The target is a VCBS repeat-containing protein from Pseudothauera lacus, and the sequence used here may represent a single domain of it. The site lies along its N-terminal strand and takes in neighbouring strands and loops, which offer a mixture of hydrophobic and charged side chains.

Target sequence: MLLAVGHCDGDSTRTISVHYRGSALEPYRRVLEIGQDTAEAPLGGAALLDVDGDGEHEMELRGMCGAGPNCEGSIYRLNRDRADMFLFFSGGYARLAYIDGHLVESGRSSCCSWEHHVFRPHSAFEPVEESEMEYRVIVGMSIRADADDDTTCTFLDRQGRIVLPQSQDLLQLCEIYGADYVLAQPDALPR

The starting design, a 65-residue minibinder: QDDRLRFEVEDADDDDDDDDDDDVPVVVTLTKNGLEPRLELREGPQEREFRQDGFTIFVRRLLVN

Computed backbone of the complex, before any changes:
Amino acid sequence: MLLAVGHCDGDSTRTISVHYRGSALEPYRRVLEIGQDTAEAPLGGAALLDVDGDGEHEMELRGMCGAGPNCEGSIYRLNRDRADMFLFFSGGYARLAYIDGHLVESGRSSCCSWEHHVFRPHSAFEPVEESEMEYRVIVGMSIRADADDDTTCTFLDRQGRIVLPQSQDLLQLCEIYGADYVLAQPDALPR
Amino acid sequence: QDDRLRFEVEDADDDDDDDDDDDVPVVVTLTKNGLEPRLELREGPQEREFRQDGFTIFVRRLLVN
């Protein structure tokens, strides 16, 4: 798989192109060609990565950022026939990872809270849908002035009810707060 | 006529070698306004950035398993 990104001097738009071949004996085929406005995505970048650890690479395209750590991001995957790439996931996040078969979109939700959106995609070859979010996890810092290490962690189901996760691995999300803070717990996906 | 930057990727001309090398060199060509700068990727670094004729280009190649 080959990623090519380029622009002409003075242009505000870059071209992002992904080319694929099934073996070294096959010619490359263009499976994705998109434009990105660099003014809307000053930190913008395309990368090839294996988000879910399945051995096939995805293309992540980062976009416009807010004032905090959250930026737009999109994941493109090859379709079942490997003829084209499609938009698998898009969101606004500081971090995207897989944990115990769940796609986790993480970011700052307020000055004092982080939120993890936990999706369980039904297929690797279909766009992730809002209805596939099993949990919202809210990690909050204490608002009391004299409390140290006083954090809250709340799992909410799709109806907004407080629940416990069925996967113990998801409890590690309660310890994830901040863009640069990664707990000593293993990531479910290679980086 | 076509003023968009477009990438074309093809195998290098010497890919008929009998070495059983599955990491064949490739040529990345761009086209805009009749300019056709070429980048040849051979064995070595899998990433390249270069500037040529008013273009800024980044290429990353992953080997096929």

All structures are computed, and every effect on binding is a judgement drawn from a model's assessment of the predicted interface, not a measurement. Edits and unqualified residues belong to the binder, while the target's residues are marked as such.

At the start, the binder's fifth strand and the loop before it pair with the target's N-terminal strand, with backbone hydrogen bonds running from G54, T56, F58, Q60's precursor R60 and L62 to target D9, H7, V5, L3 and M1, respectively. On the binder's first strand, F7 rests against target A4, V5, G6, T15 and S17, while R6 and E8 form salt bridges with target E33 and R30. Each trial modifies the incumbent, the best design so far, and is compared with it.

Trial 1, V9L+K32R, is predicted to diminish binding. Leucine at position 9 meets the same target residues as valine, namely L2, H19 and Y28. On the second strand, arginine keeps the lysine's contact with target C8 and its salt bridge to target D11. With the partners unchanged, the contacts do not explain the loss, and the starting design stays in place.

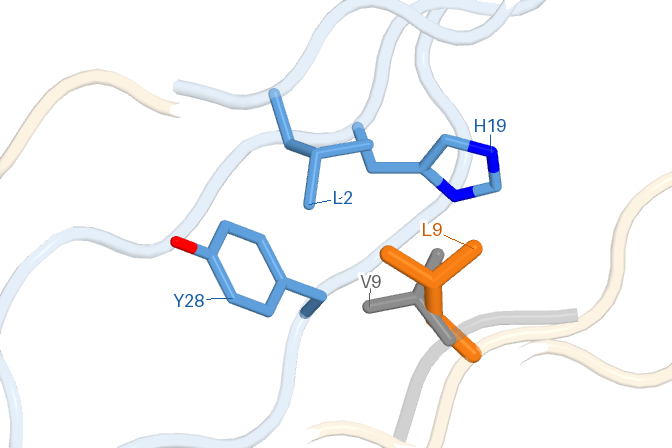
V9L beside target L2, H19 and Y28, with the old side chain in gray, the new one in orange and target residues in blue. The close-ups each come from a single predicted structure, whose polar contacts are dashed; the text counts only contacts that most of the models share.

In trial 2, V26L+R60Q gives a predicted gain. Position 26, on the second strand, lies against target Y28 as either residue. Glutamine at 60 retains the backbone bond to target L3, and adds packing against target L3 and L48 and a hydrogen bond to the latter's backbone. Nearby, F58 gains contact with target V5. A shorter, neutral side chain may settle more easily among these leucines, although the edits are not tested separately. Both are carried forward.

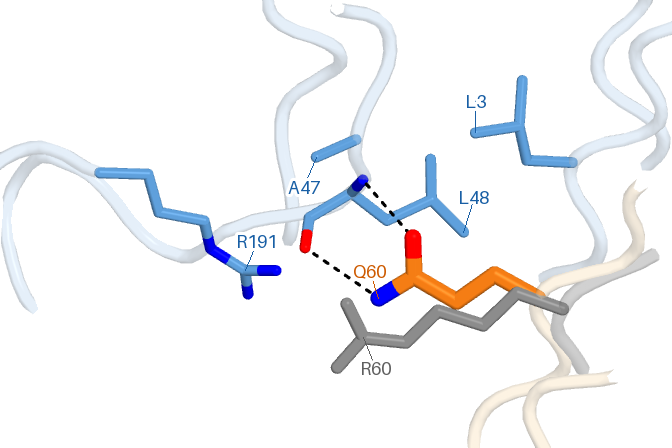
R60Q with target L3, A47, L48 and R191.

Trial 3 introduces L41S, which comes out behind in the prediction. This loop leucine only grazes target L2, and serine has no persistent contact with the target. Even a marginal hydrophobic contact may be useful here, or the leucine may support the binder's own fold. L41 is retained.

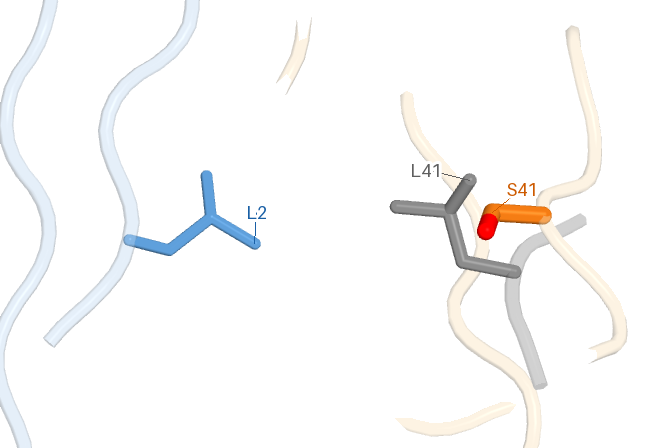
L41S near target L2.

Trial 4 combines K32Y+Q60I, for a large predicted loss. The model cannot place this variant reliably, so only the incumbent's contacts can guide an explanation. Tyrosine lacks the charge needed for the salt bridge to target D11, and isoleucine has no side-chain donor for the backbone of target L48. Either change could contribute, and neither is kept.

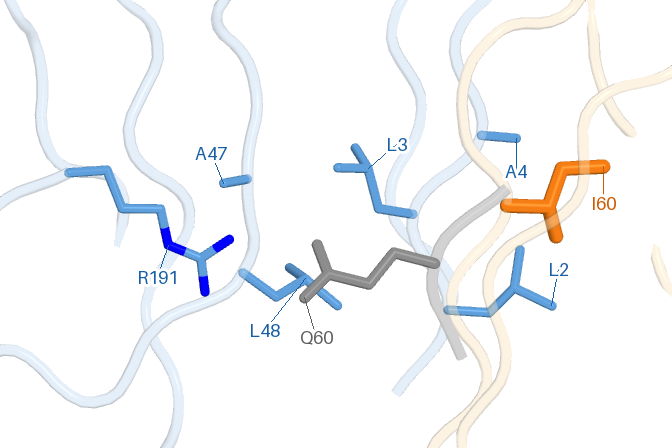
Q60I laid onto the earlier design's pose, among target L2, L3, A4, A47, L48 and R191.

With F7R+E8D+V64I, the variant in trial 5 is far less likely to bind, by the model. Again no dependable pose emerges. F7R is the natural suspect, since it puts a charge where an aromatic ring covers small, uncharged target residues. However, E8D also shortens the side chain that reaches target R30, and V64I alters a residue that skims target R21, G22 and A24. The cause is not isolated, and all three are discarded.

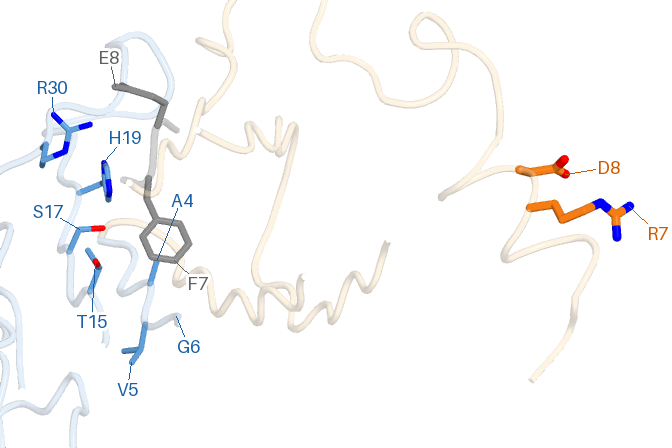
F7R and E8D laid onto the earlier design's pose, with target A4, V5, G6, T15, S17, H19 and R30.

Trial 6, R6P+Q60R, is predicted to diminish binding sharply, and leaves the binder's placement uncertain. Proline cannot make the salt bridge from position 6 to target E33, and its constrained backbone generally suits a strand poorly. Q60R gives up the glutamine that engages target L3 and L48. Because the starting design accommodates R60, proline seems the likelier source of so large an effect. The incumbent stands.

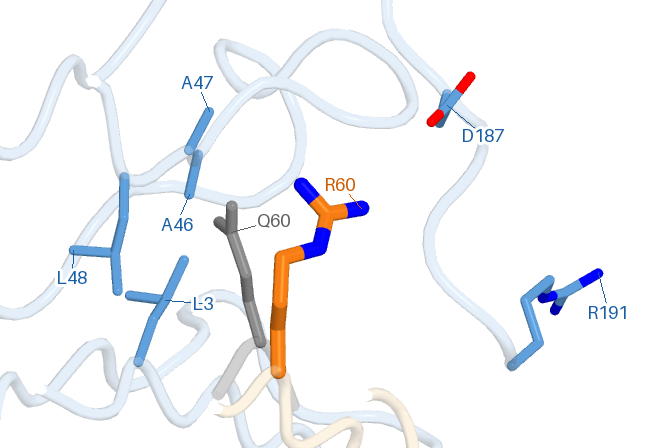
Q60R with target L3, A46, A47, L48, D187 and R191.

L5R+R6K, in trial 7, brings a predicted loss. The loop residue L5 lies against target G6 and H7 and makes a backbone hydrogen bond with target T15, whereas arginine trades these for a salt bridge to target D11. Lysine at 6 still touches target E33, but loses the salt bridge to it and the contact with target R30. Elsewhere, L30 reaches target G6 and T56 loses its packing against target H7. The new ion pair apparently does not repay what is given up, and both edits are dropped.

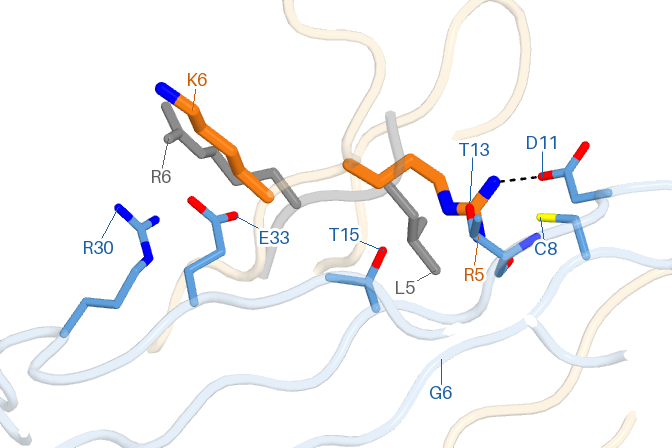
L5R and R6K with target G6, C8, D11, T13, T15, R30 and E33.

Trial 8 makes E8G+R51N+L62W and falls behind the incumbent in the prediction. Glycine removes the salt bridge to target R30 and may loosen the first strand. Tryptophan preserves the backbone bond to target M1 and the contact with target H57, but not that with target L48, perhaps because of its bulk. Position 51 has no lasting target contact in either form, while R6 and F58 lose packing against target R30 and V5, respectively. None of the edits is adopted.

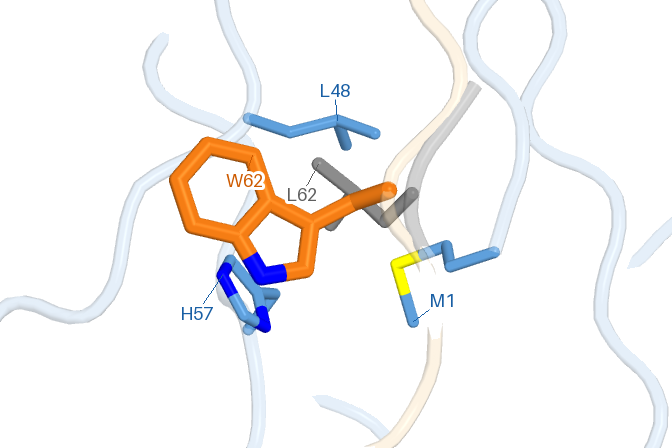
L62W beside target M1, L48 and H57.

In trial 9, G54K leaves predicted binding about the same. This loop position keeps its backbone bond to target D9, and the added side chain lies against target C8 and D9. No salt bridge forms with the aspartate, and the extra contact brings no evident benefit, so glycine stays.

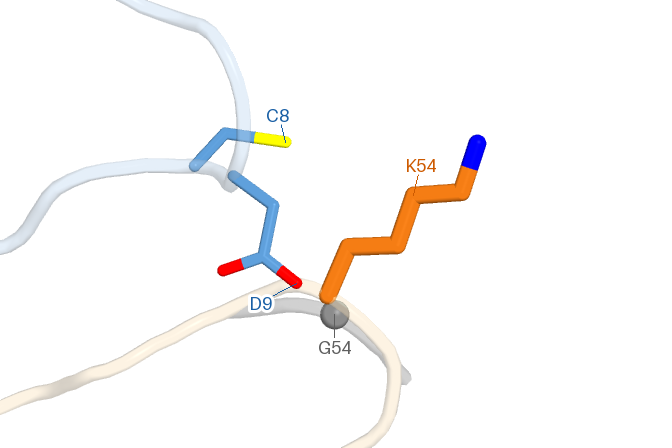
G54K next to target C8 and D9.

Trial 10, R4P+G54K, also comes out level in the prediction. Lysine again touches target D9 and maintains the backbone bond, while neither arginine nor proline at 4 engages the target steadily. Proline is probably tolerated because this is a loop position outside the interface. The incumbent is unchanged.

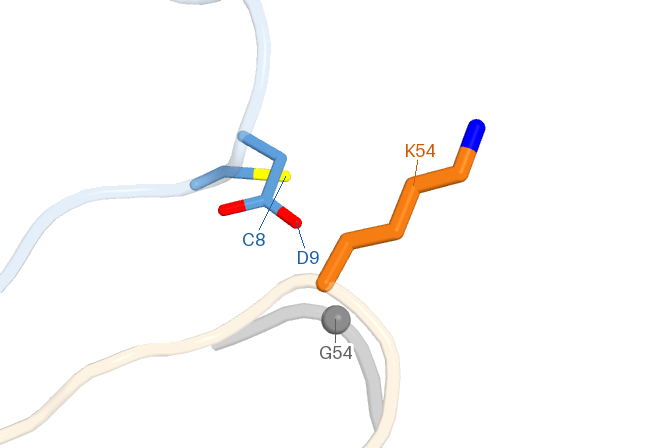
G54K in the R4P+G54K variant, with target C8 and D9.

Trial 11 pairs L62V+V64L, which is predicted to boost binding. Valine at 62 holds the backbone bond to target M1 and the contacts with target L48 and H57, and now packs against that methionine as well. Position 64 remains peripheral, with leucine just brushing target R21. Target L2 gains V28 as a partner and loses V9. Valine's compact shape and preference for strands may help, though the credit cannot be divided. Both edits enter the incumbent.

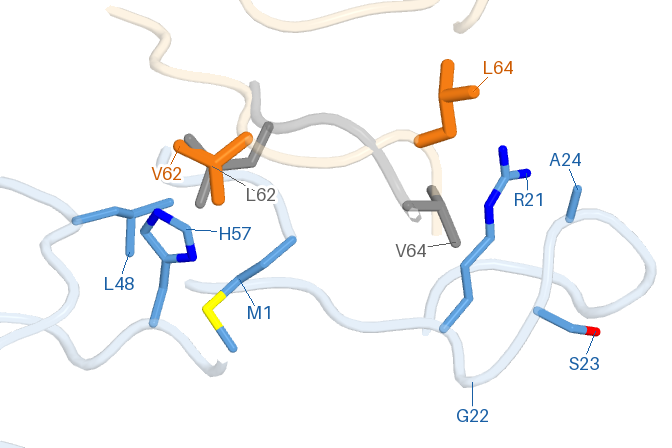
L62V and V64L with target M1, R21, G22, S23, A24, L48 and H57.

K32R+P37A+R61L makes the design in trial 12 more likely to bind, by the model. R61 forms a hydrogen bond to target Y28 but sits close to the like charge of target R21. Leucine gives up that bond, removes the charge and packs against target L2, a plausible source of the gain. Arginine at 32 keeps the salt bridge to target D11 without the contact to target C8, and position 37 stays off the interface. L30 and V59 also gain contacts with target G6 and A4, respectively. The three edits go forward together, their separate effects unknown.

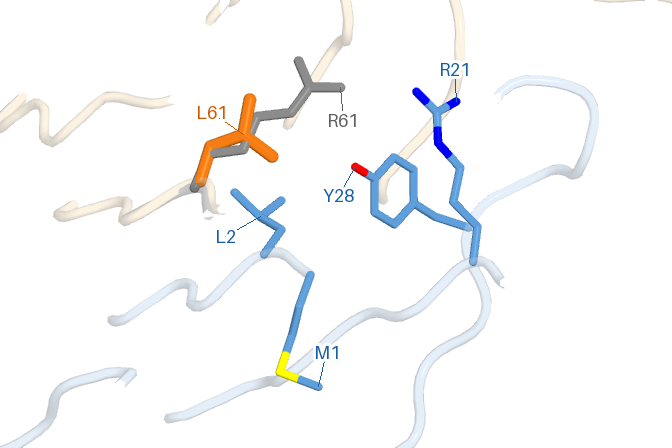
R61L among target M1, L2, R21 and Y28.

Trial 13 tests F55M, with no appreciable predicted change. Both side chains rest on target C8, which suggests that a flexible hydrophobic group serves here about as well as an aromatic ring. The incumbent keeps F55.

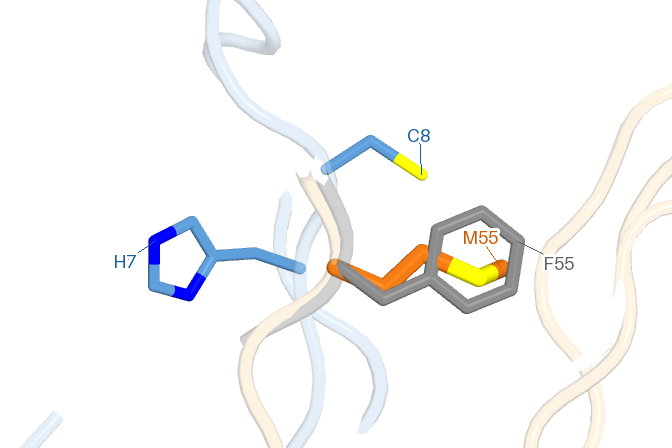
F55M beside target H7 and C8.

In trial 14, R32L+Q60N comes out behind in the prediction. Leucine forfeits the salt bridge to target D11 and makes only glancing contact with target C8. Asparagine loses the glutamine's interactions with target L3 and L48, and its backbone bonds to target V5 instead, implying that the strand has slid. L41 gains contact with target L2, but L5 loses packing against target H7 and T15, as does R6 against target R30. The missing charge and the rearrangement may both matter, and the pair is set aside.

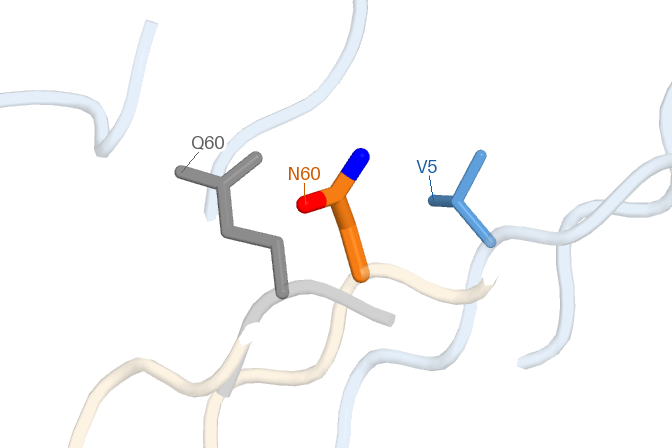
Q60N near target V5, with the old binder laid onto the new pose.

Trial 15, R42K+F55M, roughly ties with the incumbent in the prediction. Loop position 42 has no steady partner on the target before or after, and methionine once more stands in for phenylalanine against target C8. Neither conservative edit is taken up.

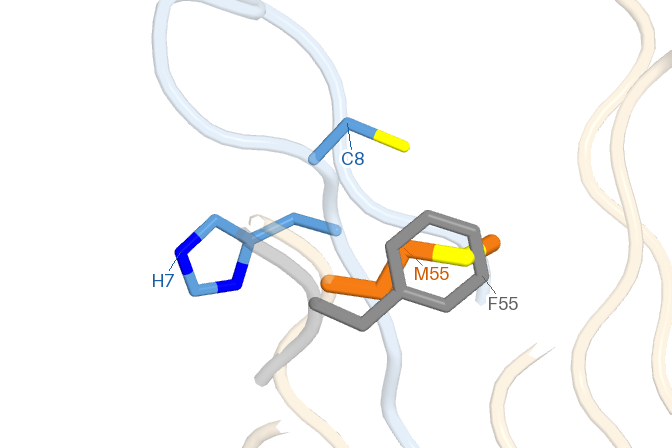
F55M in the R42K+F55M variant, with target H7 and C8.

For E36T+F55M+I57L, in trial 16, predicted binding is essentially unchanged, although the pose shifts. Position 36 remains clear of the target, M55 contacts target C8, and position 57 moves from a faint contact with target V5 to packing against the same cysteine. R32, L5 and L41 gain contacts with target C8, G6 and L2, respectively. In exchange, L5 and F7 lose packing against target T15 and S17, and binder D11 loses its salt bridge to target R21. These changes appear to cancel, and the incumbent remains.

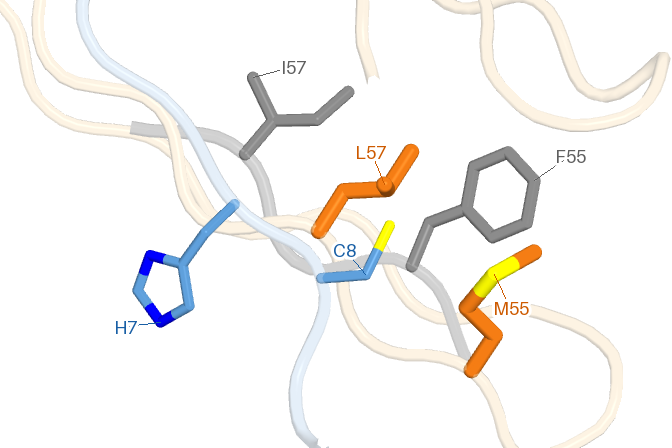
F55M and I57L near target H7 and C8, with the old binder laid onto the new pose.

Trial 17 introduces Q60V, a predicted gain that is carried forward. The pose shifts, and position 60 leaves target L3 and L48 to form a backbone bond with target V5. The pairing moves by two residues along the strand, so that T56, F58, V62 and L64 now bond to target D9, H7, L3 and M1, and L64 takes over the contacts with target L48 and H57. L5 and L41 gain packing against target G6 and L2, while L5, R6 and F7 lose it against target T15, R30 and S17, respectively.

Pairing with target V5 does not by itself ensure a gain, because N60 does the same in trial 14. Valine's strand preference may stabilise the new register, yet the similar isoleucine belongs to a large predicted loss in trial 4. Both of those variants also lack the positive charge at 32, so neither is a clean comparison.

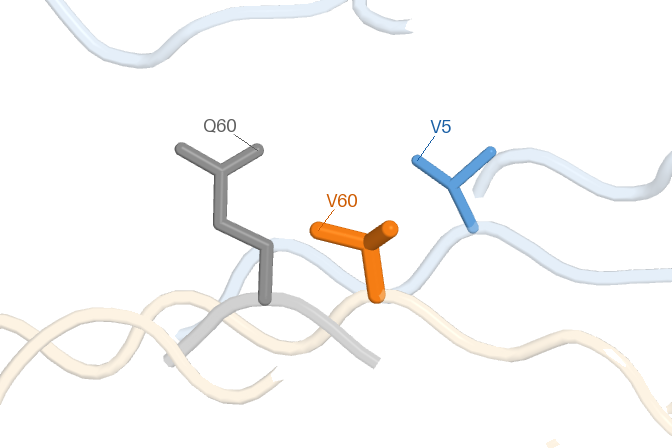
Q60V near target V5, with the old binder laid onto the new pose.

The design from trial 17 is the best overall. It differs from the start by V26L+K32R+P37A+R60V+R61L+L62V+V64L, comes out far ahead of it in the prediction, and has a confidently modelled interface.

Final sequence: QDDRLRFEVEDADDDDDDDDDDDVPLVVTLTRNGLEARLELREGPQEREFRQDGFTIFVVLVLLN

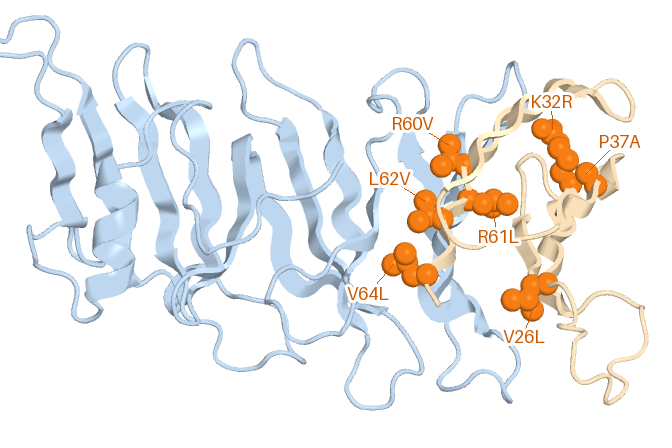
The whole final complex, with the target in pale blue, the binder in pale orange and the side chains that differ from the start as orange spheres.

Against this target, the predictions favor a binder strand that pairs along the target backbone from M1 to D9 and carries mostly hydrophobic side chains. In the final register, that means compact valines at 60 and 62, leucines at 61 and 63 against target A4 and L2, and a leucine at 64 against target L48 and H57. Phenylalanine at 55 covers target C8, and methionine does about as well in the earlier register. Beside this strand, L5 and F7 cover the surface around target G6, V9 and L26 meet target Y28, and L41 reaches target L2. Complementary charges complete the interface, with R6 facing target E33, E8 facing target R30 and a basic residue at 32 facing target D11.

The predictions disfavor serine at 41. On the weaker evidence of combined edits, they also argue against arginine in place of L5 or F7, proline or glycine in the first strand, tryptophan at 62 and an uncharged residue at 32, and they suggest keeping positive charge away from target R21.